The starting design is a 63-residue minibinder with three helices: NEFDYYFFGYYYYELPKLFRRIRRSKSPSEALEKLREIVESIKDPRFRREMQRILEEFEREQQ

It sits against a phage tail assembly chaperone from Bacillota: MSDLNKEDVLAFEGDLLQGLLQAGEDAQSETVSITIQRKGKTYFAFRIRPLTEQEYNEAAEKATTYERNRQLGVRIPQSRDDALFRSLLIYKATVDEDRQKLWNNKAAWQHFNVLSGPDLIDRVLLPGEKLAVVGKIDELSGYGTDLEETAKNSSRPEDGQPSSTTSSSESA

The predicted pose of the binder on its target:
Amino acid sequence: MSDLNKEDVLAFEGDLLQGLLQAGEDAQSETVSITIQRKGKTYFAFRIRPLTEQEYNEAAEKATTYERNRQLGVRIPQSRDDALFRSLLIYKATVDEDRQKLWNNKAAWQHFNVLSGPDLIDRVLLPGEKLAVVGKIDELSGYGTDLEETAKNSSRPEDGQPSSTTSSSESA
Amino acid sequence: NEFDYYFFGYYYYELPKLFRRIRRSKSPSEALEKLREIVESIKDPRFRREMQRILEEFEREQQ
């Protein structure tokens, strides 16, 4: 009698636990390859992974200037170096193997006279490329997901065309 | 929105501490007045506008 109820409970809890663990595993293992191309020439490629909320906050913290107010006992943000912030996100999101080969390449640091991976990123990638990579990092990290709209299942005729999101260059 | 991602962290972790300290200070109205002055001096207009909006919301809730 109680064994039947116990088995049903364990099976349900097992399914819930499996879903929880799988979500965590997929979030940690998902990668996307980014290729840097300009005017038909391919320069290099690297893989990115999702960032956690803590990793976004760490990048933002490092890029932000604060003023401490001793009377209020808090820090007040004053400004953010957006170029550094973007380079930090790219640096953190690059998978470890690719980060070591590219952004932490000491010969590249010497060549460009920089002292860090984020500084190398800023030297090597164009501003628009950095914005595009950050956009991919954000997408991979789940920003822009509409969980309520996923309840409408069935084929979606025209919602999956992102052709208008990557416009042509503005330079002539 | 890059600014929104950063401000989420500050909004959820630092602002509650700030407002709790103001509410429990010896002179909350004096602390609010000093905070208002600090917010007006914020260099980045994005942070200044967001902090101004948050301060106005907090003051409105105090009535």

All structures and outcomes here are computed predictions, with no experiment behind them.

Most contacts fall on the target's strands and their connecting loop. From binder helix 1, Y10 rests on target Y66 and P77, L18 meets target L72 and V74, R21 hydrogen-bonds to the backbone of target L72, and Y5 reaches target Y143. Helix 2 adds packing around target L72 and I76. The following binder loop, I42 to D44, runs along target Q78, and F47 in helix 3 lies against target P77, S79 and R80.

## Trial 1

Q: If we swap in K43M and D44E, does the binder hold the target any differently?

A: Yes, its predicted hold weakens. Both original loop residues hydrogen-bond through their backbones to target Q78, and the variant cannot be placed reliably. The new side chains may disturb the loop's shape, but their effects are not separated.

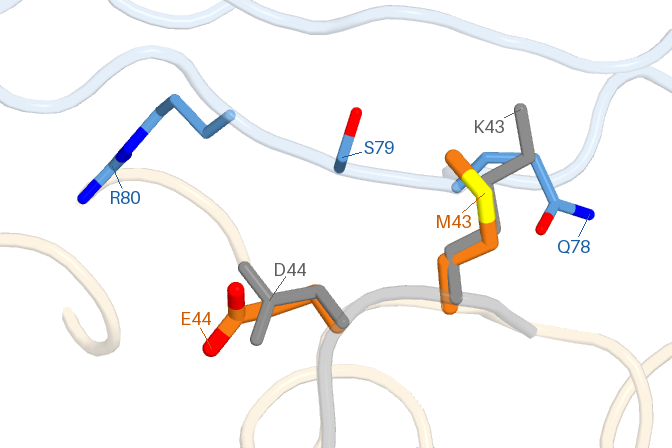
K43M and D44E near target Q78, S79 and R80, with old side chains gray, new ones orange and target residues blue. In every panel, a dashed line is a polar contact in that particular model; a bond that most other predictions lack is treated as absent in the text.

## Trial 2

Q: After E2N and Y10H, does the binder attach better?

A: No, it is predicted to attach less well, with no dependable pose. Binder E2 only grazes target V134, whereas Y10 packs against target Y66 and P77. The smaller, more polar histidine is therefore the likelier cause, though it is not tested alone.

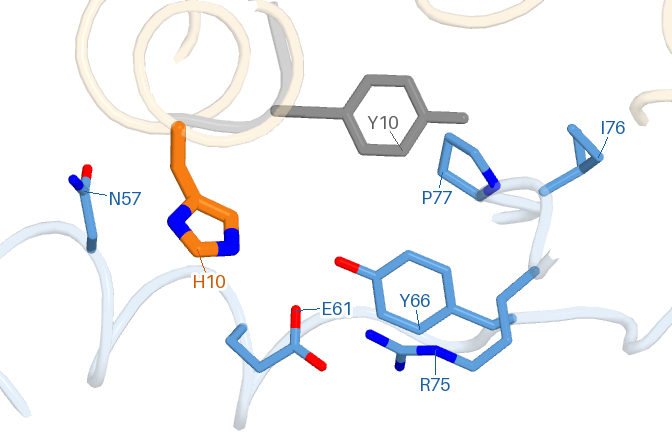
Y10H beside target Y66 and P77.

## Trial 3

Q: Can I22L be regarded as beneficial for engaging the target?

A: Yes, a benefit is predicted, and I22L enters the working design. In helix 1, I22 has no lasting target contact, while leucine reaches target L72, perhaps because its different branching suits that nonpolar neighbor. The binder shifts, bringing Y6 onto target Y56 and F85, while binder K34 and L35 lose their packing.

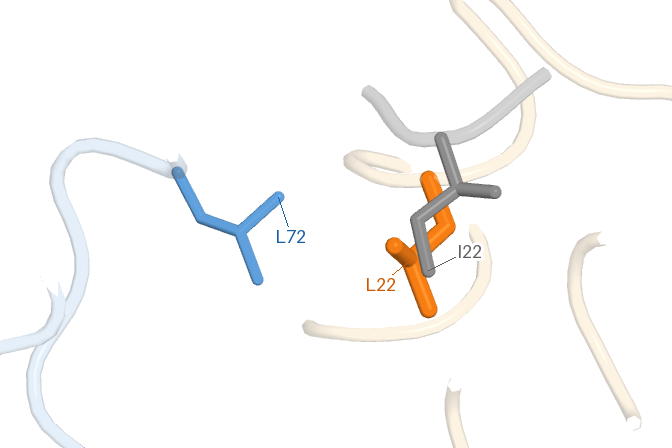
I22L beside target L72.

## Trial 4

Q: Is the variant with Y6P and Y10F expected to bind less well than the working design?

A: Yes, it is predicted to bind much more weakly. Binder Y6 lies against target Y56, F85, L89, V134 and D138, but proline merely brushes target N57 and R80 and may distort helix 1. Binder F10 meets target P77 in the shifted pose but cannot keep tyrosine's hydrogen bond to target Y66. Both mutations could contribute.

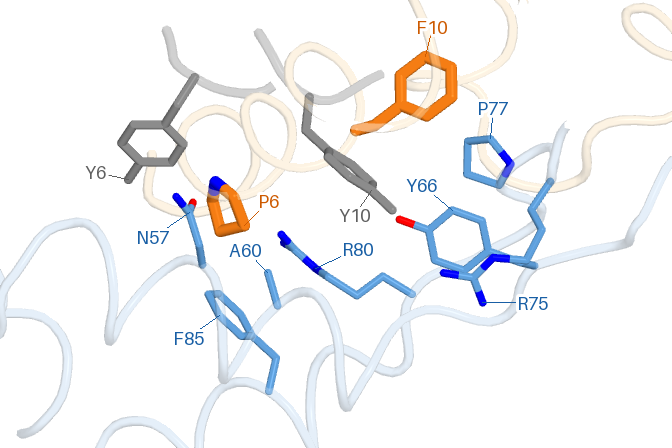
Y6P and Y10F near target Y66, P77 and F85, with the old binder laid onto the new pose.

## Trial 5

Q: Do Y11V and F47W change the binder's hold?

A: Yes, the modelled hold is far weaker, and no reliable pose emerges. In helix 1, valine cannot supply Y11's hydrogen bond to target T64. Tryptophan may be too bulky where binder F47 lies along target P77 to R80. The trial cannot divide the blame.

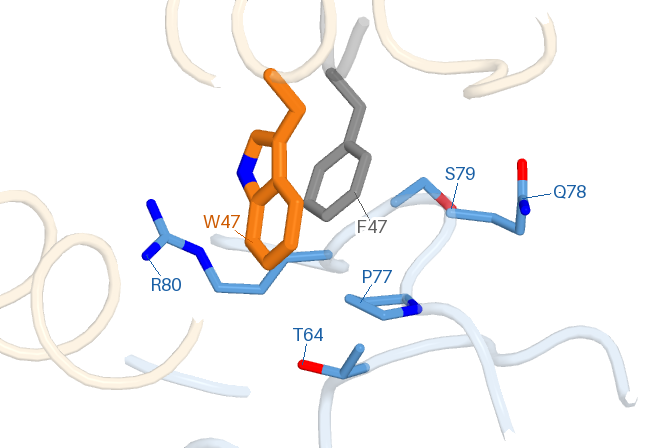
F47W with target T64 and P77 to R80.

## Trial 6

Q: Does the binder attach better after Y10F alone?

A: No, poorer attachment is predicted. Binder Y10 hydrogen-bonds to target Y66 and packs against target N57, A60 and E61. Phenylalanine only skims that Y66, and the pose moves. Since only a hydroxyl is removed, that group probably helps position the ring.

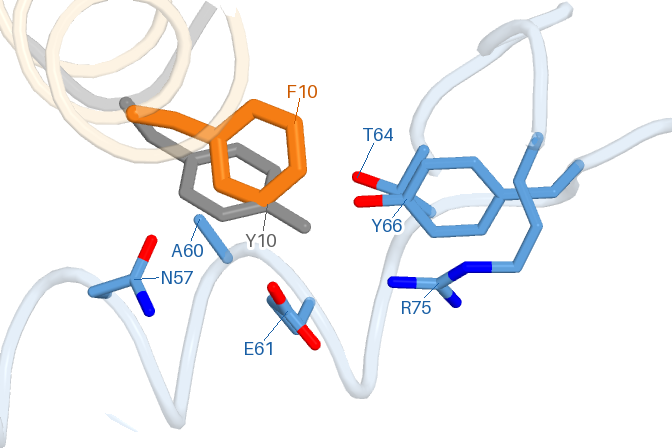
Y10F among target N57, A60, E61 and Y66.

## Trial 7

Q: Is I42V beneficial for engagement?

A: No, it is predicted to be strongly detrimental. I42 in the binder's loop leans on target Q78, and the valine variant has no trustworthy placement. Valine is one carbon smaller, but the contacts do not explain so large an effect.

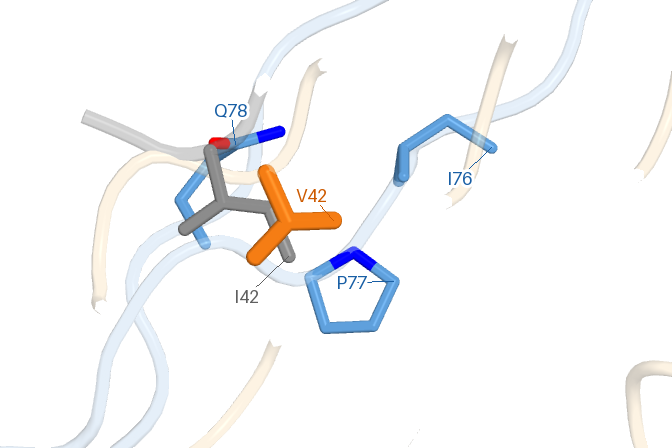
I42V near target I76, P77 and Q78.

## Trial 8

Q: Would one expect F47L to bind less well than the working design?

A: Yes, it is expected to bind far more weakly. Leucine keeps target P77, Q78 and S79 but loses R80, suggesting that a flat ring covers this strand better. Binder K43 and D44 gain backbone hydrogen bonds to target Q78 without making up the loss.

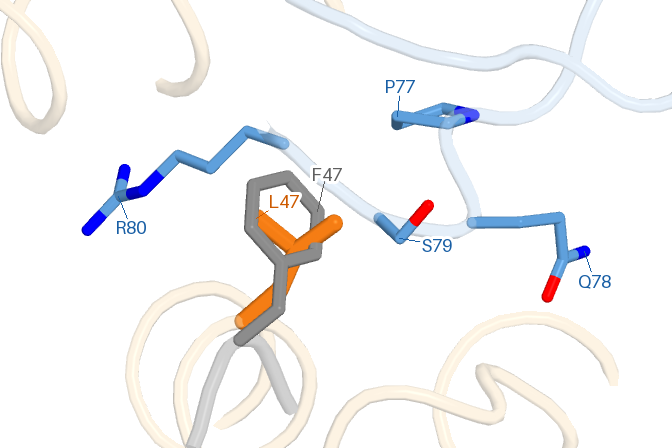
F47L against target P77 to R80.

## Trial 9

Q: With F7L and L18I swapped in, does the binder hold on any differently?

A: Yes, it is predicted to hold far better, and both mutations join I22L in the working design. Each helix 1 residue actually touches less: L7 only brushes target R80, where F7 packed, and I18 keeps target I76 but leaves V74. The gain may come from the shifted pose, in which binder Y5 packs against target Y56 and hydrogen-bonds to target D138, while binder Y10 bonds to target T64. Neither mutation can be credited alone.

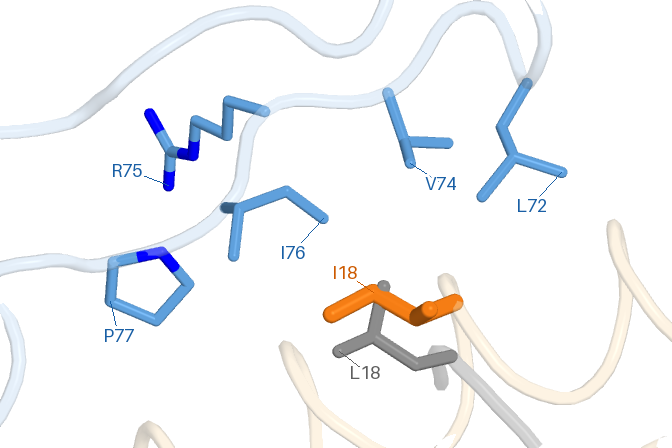
L18I near target L72, V74 and I76.

## Trial 10

Q: Is attachment better after I42V and E57V?

A: No, it is predicted to be about as before, so neither is kept. Valine preserves the loop's contact with target Q78, and binder position 57, in helix 3, has no steady contact either way. As the pose shifts, binder F3 gains target F85 and V134, possibly offsetting contacts lost by Y5. The cost of I42V seems to depend on the surrounding sequence.

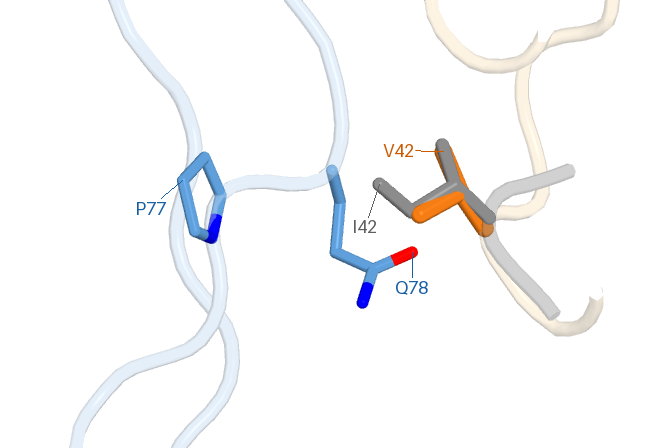
I42V beside target P77 and Q78.

## Trial 11

Q: Can S41K with I42V be considered beneficial?

A: No, the pair is computed to be highly detrimental. In helix 2, S41 has no stable target contact, and lysine scarcely reaches target Q78, which binder V42 still touches. The binder moves, and its Y5 loses target Y56 and D138. The local contacts leave this movement unexplained.

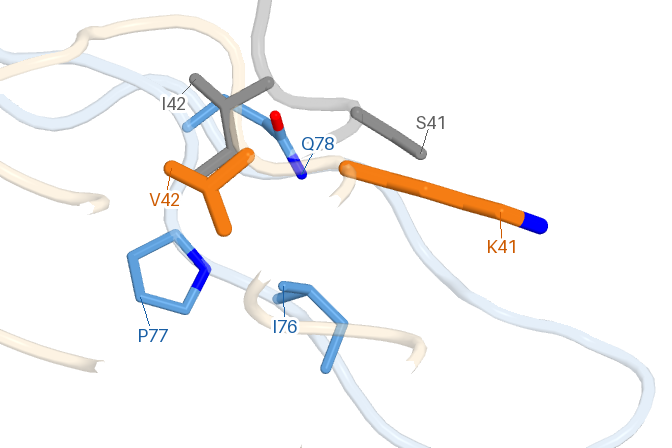
S41K and I42V near target I76, P77 and Q78.

## Trial 12

Q: Is the F47H variant expected to bind less well than the working design?

A: Yes, its predicted binding is much weaker. Phenylalanine spans target P77 to R80, whereas histidine yields no convincing pose. Its smaller, more polar ring is probably a poor partner for the proline and neighboring strand surface.

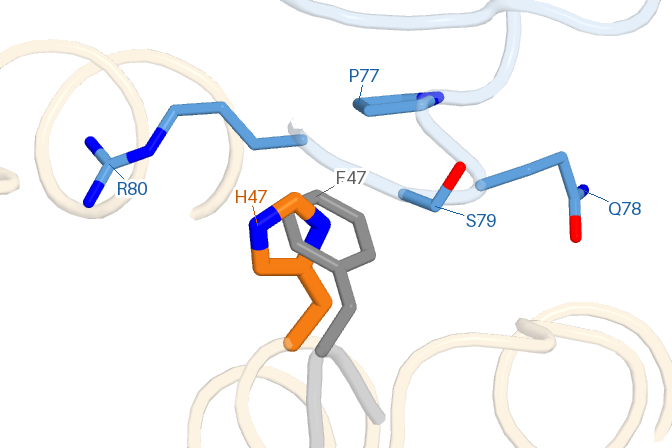
F47H beside target P77 to R80.

## Trial 13

Q: If we swap in F47Y, does the hold change?

A: Yes, the predicted hold falls sharply. Tyrosine retains target P77 to S79 but, like leucine, loses R80. The pose shifts, and binder Y5 loses its hydrogen bond to target D138. The added hydroxyl may prevent the ring from seating as phenylalanine does.

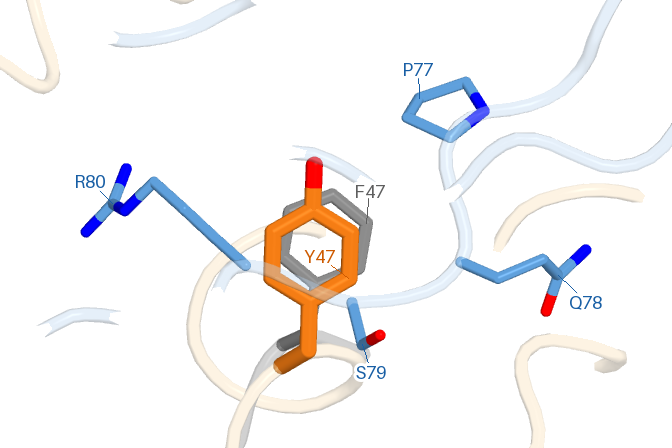
F47Y against target P77 to R80.

## Trial 14

Q: Does I18N make the binder attach better?

A: No, it is predicted to attach far less well, without a reliable pose. Binder I18 rests on target I76. Asparagine offers that hydrocarbon a polar amide, which is probably costly to bury without a hydrogen-bond partner.

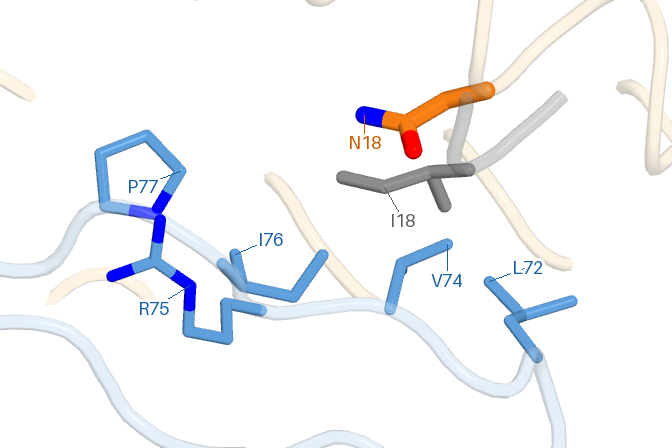
I18N near target L72, V74 and I76.

## Trial 15

Q: Does R21K benefit engagement?

A: No, it is predicted to be inconsequential, and R21 stays. Arginine hydrogen-bonds to the backbone of target L72 and G73 and packs against L72 and V74. Lysine keeps only the V74 contact, suggesting that those bonds add little net strength.

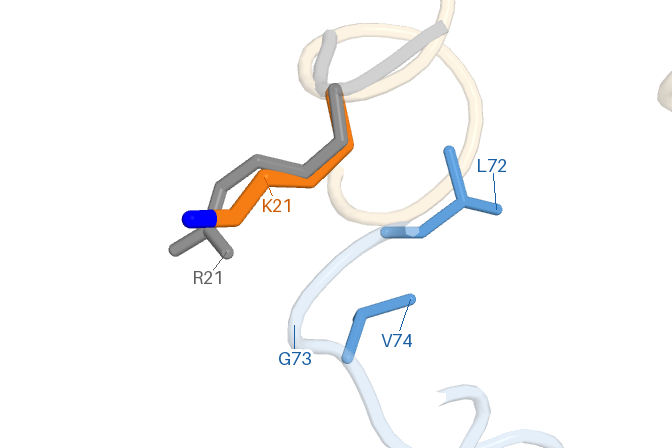
R21K beside target L72, G73 and V74.

## Trial 16

Q: Would one expect Y10F with F47L to bind less well than the working design?

A: Yes, the variant is expected to bind far less well. Binder F10 gives up the hydrogen bond to target T64 and the packing on P77, meeting target N57 instead. Binder L47 again loses target R80. The shifted pose adds a salt bridge from binder K43 to target E67, evidently too little to compensate. Each mutation hurts alone in earlier trials, so both probably contribute.

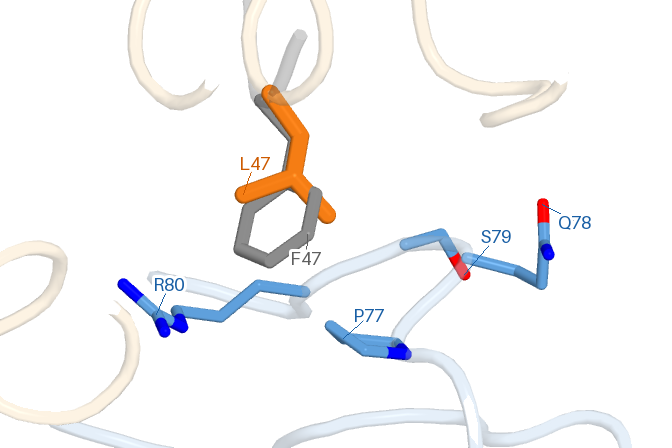
F47L with target P77 to R80.

## Trial 17

Q: Does the binder hold on differently with Y10F and I42V?

A: Yes, its modelled hold is much weaker. Binder V42 keeps target Q78, but F10 loses target T64 and P77 and only grazes Y66. Binder Y5 also loses its bond to target D138. The missing hydroxyl is a plausible cause, although valine may share responsibility.

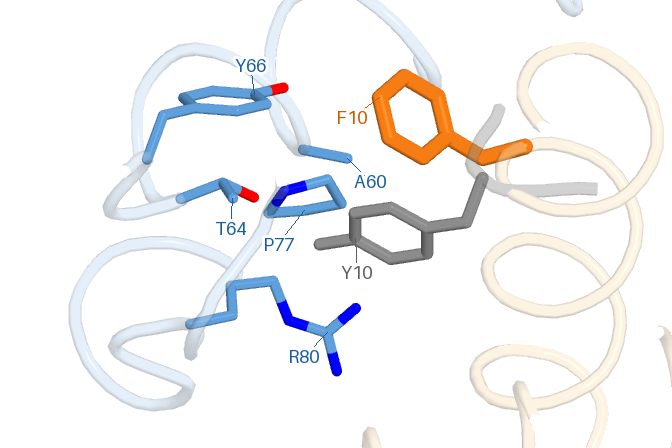
Y10F near target T64, Y66 and P77.

## What the predictions favor

The best design carries F7L, L18I and I22L and is predicted to bind far better than the start, with a confidently modelled interface: NEFDYYLFGYYYYELPKIFRRLRRSKSPSEALEKLREIVESIKDPRFRREMQRILEEFEREQQ

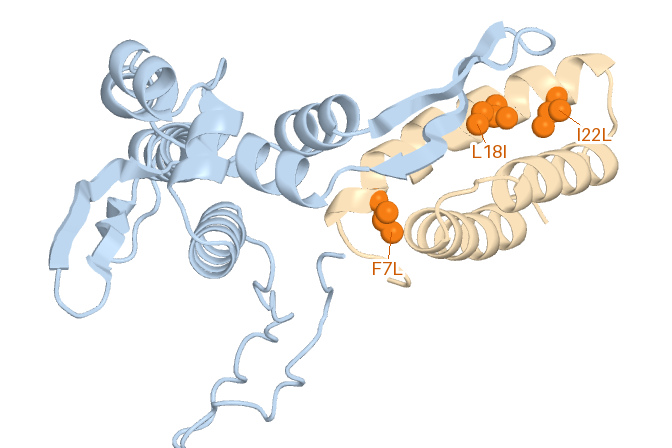
The final complex, with the target pale blue, the binder pale orange and the side chains changed by F7L, L18I and I22L as orange spheres.

The predictions favor a binder that covers the target from L72 to R80 while helix 1 reaches toward target Y56 and D138. Binder position 47 does best with phenylalanine along target P77 to R80, and position 10 with tyrosine, whose hydroxyl can bond to target T64 or Y66. Nonpolar side chains suit binder positions 18 and 22: isoleucine against target I76, favored together with binder L7, and leucine against target L72. Binder Y5 and Y6 add aromatic packing, though neither is tested alone, and position 21 accepts arginine or lysine.

The predictions argue against leucine, histidine or tyrosine at binder position 47, removing the hydroxyl at 10, and a polar amide at 18. Proline at 6 and changes at 43 and 44 look risky, though they appear only in paired mutations. Isoleucine is the safer choice at 42, where valine is tolerated in just one of the combinations tried.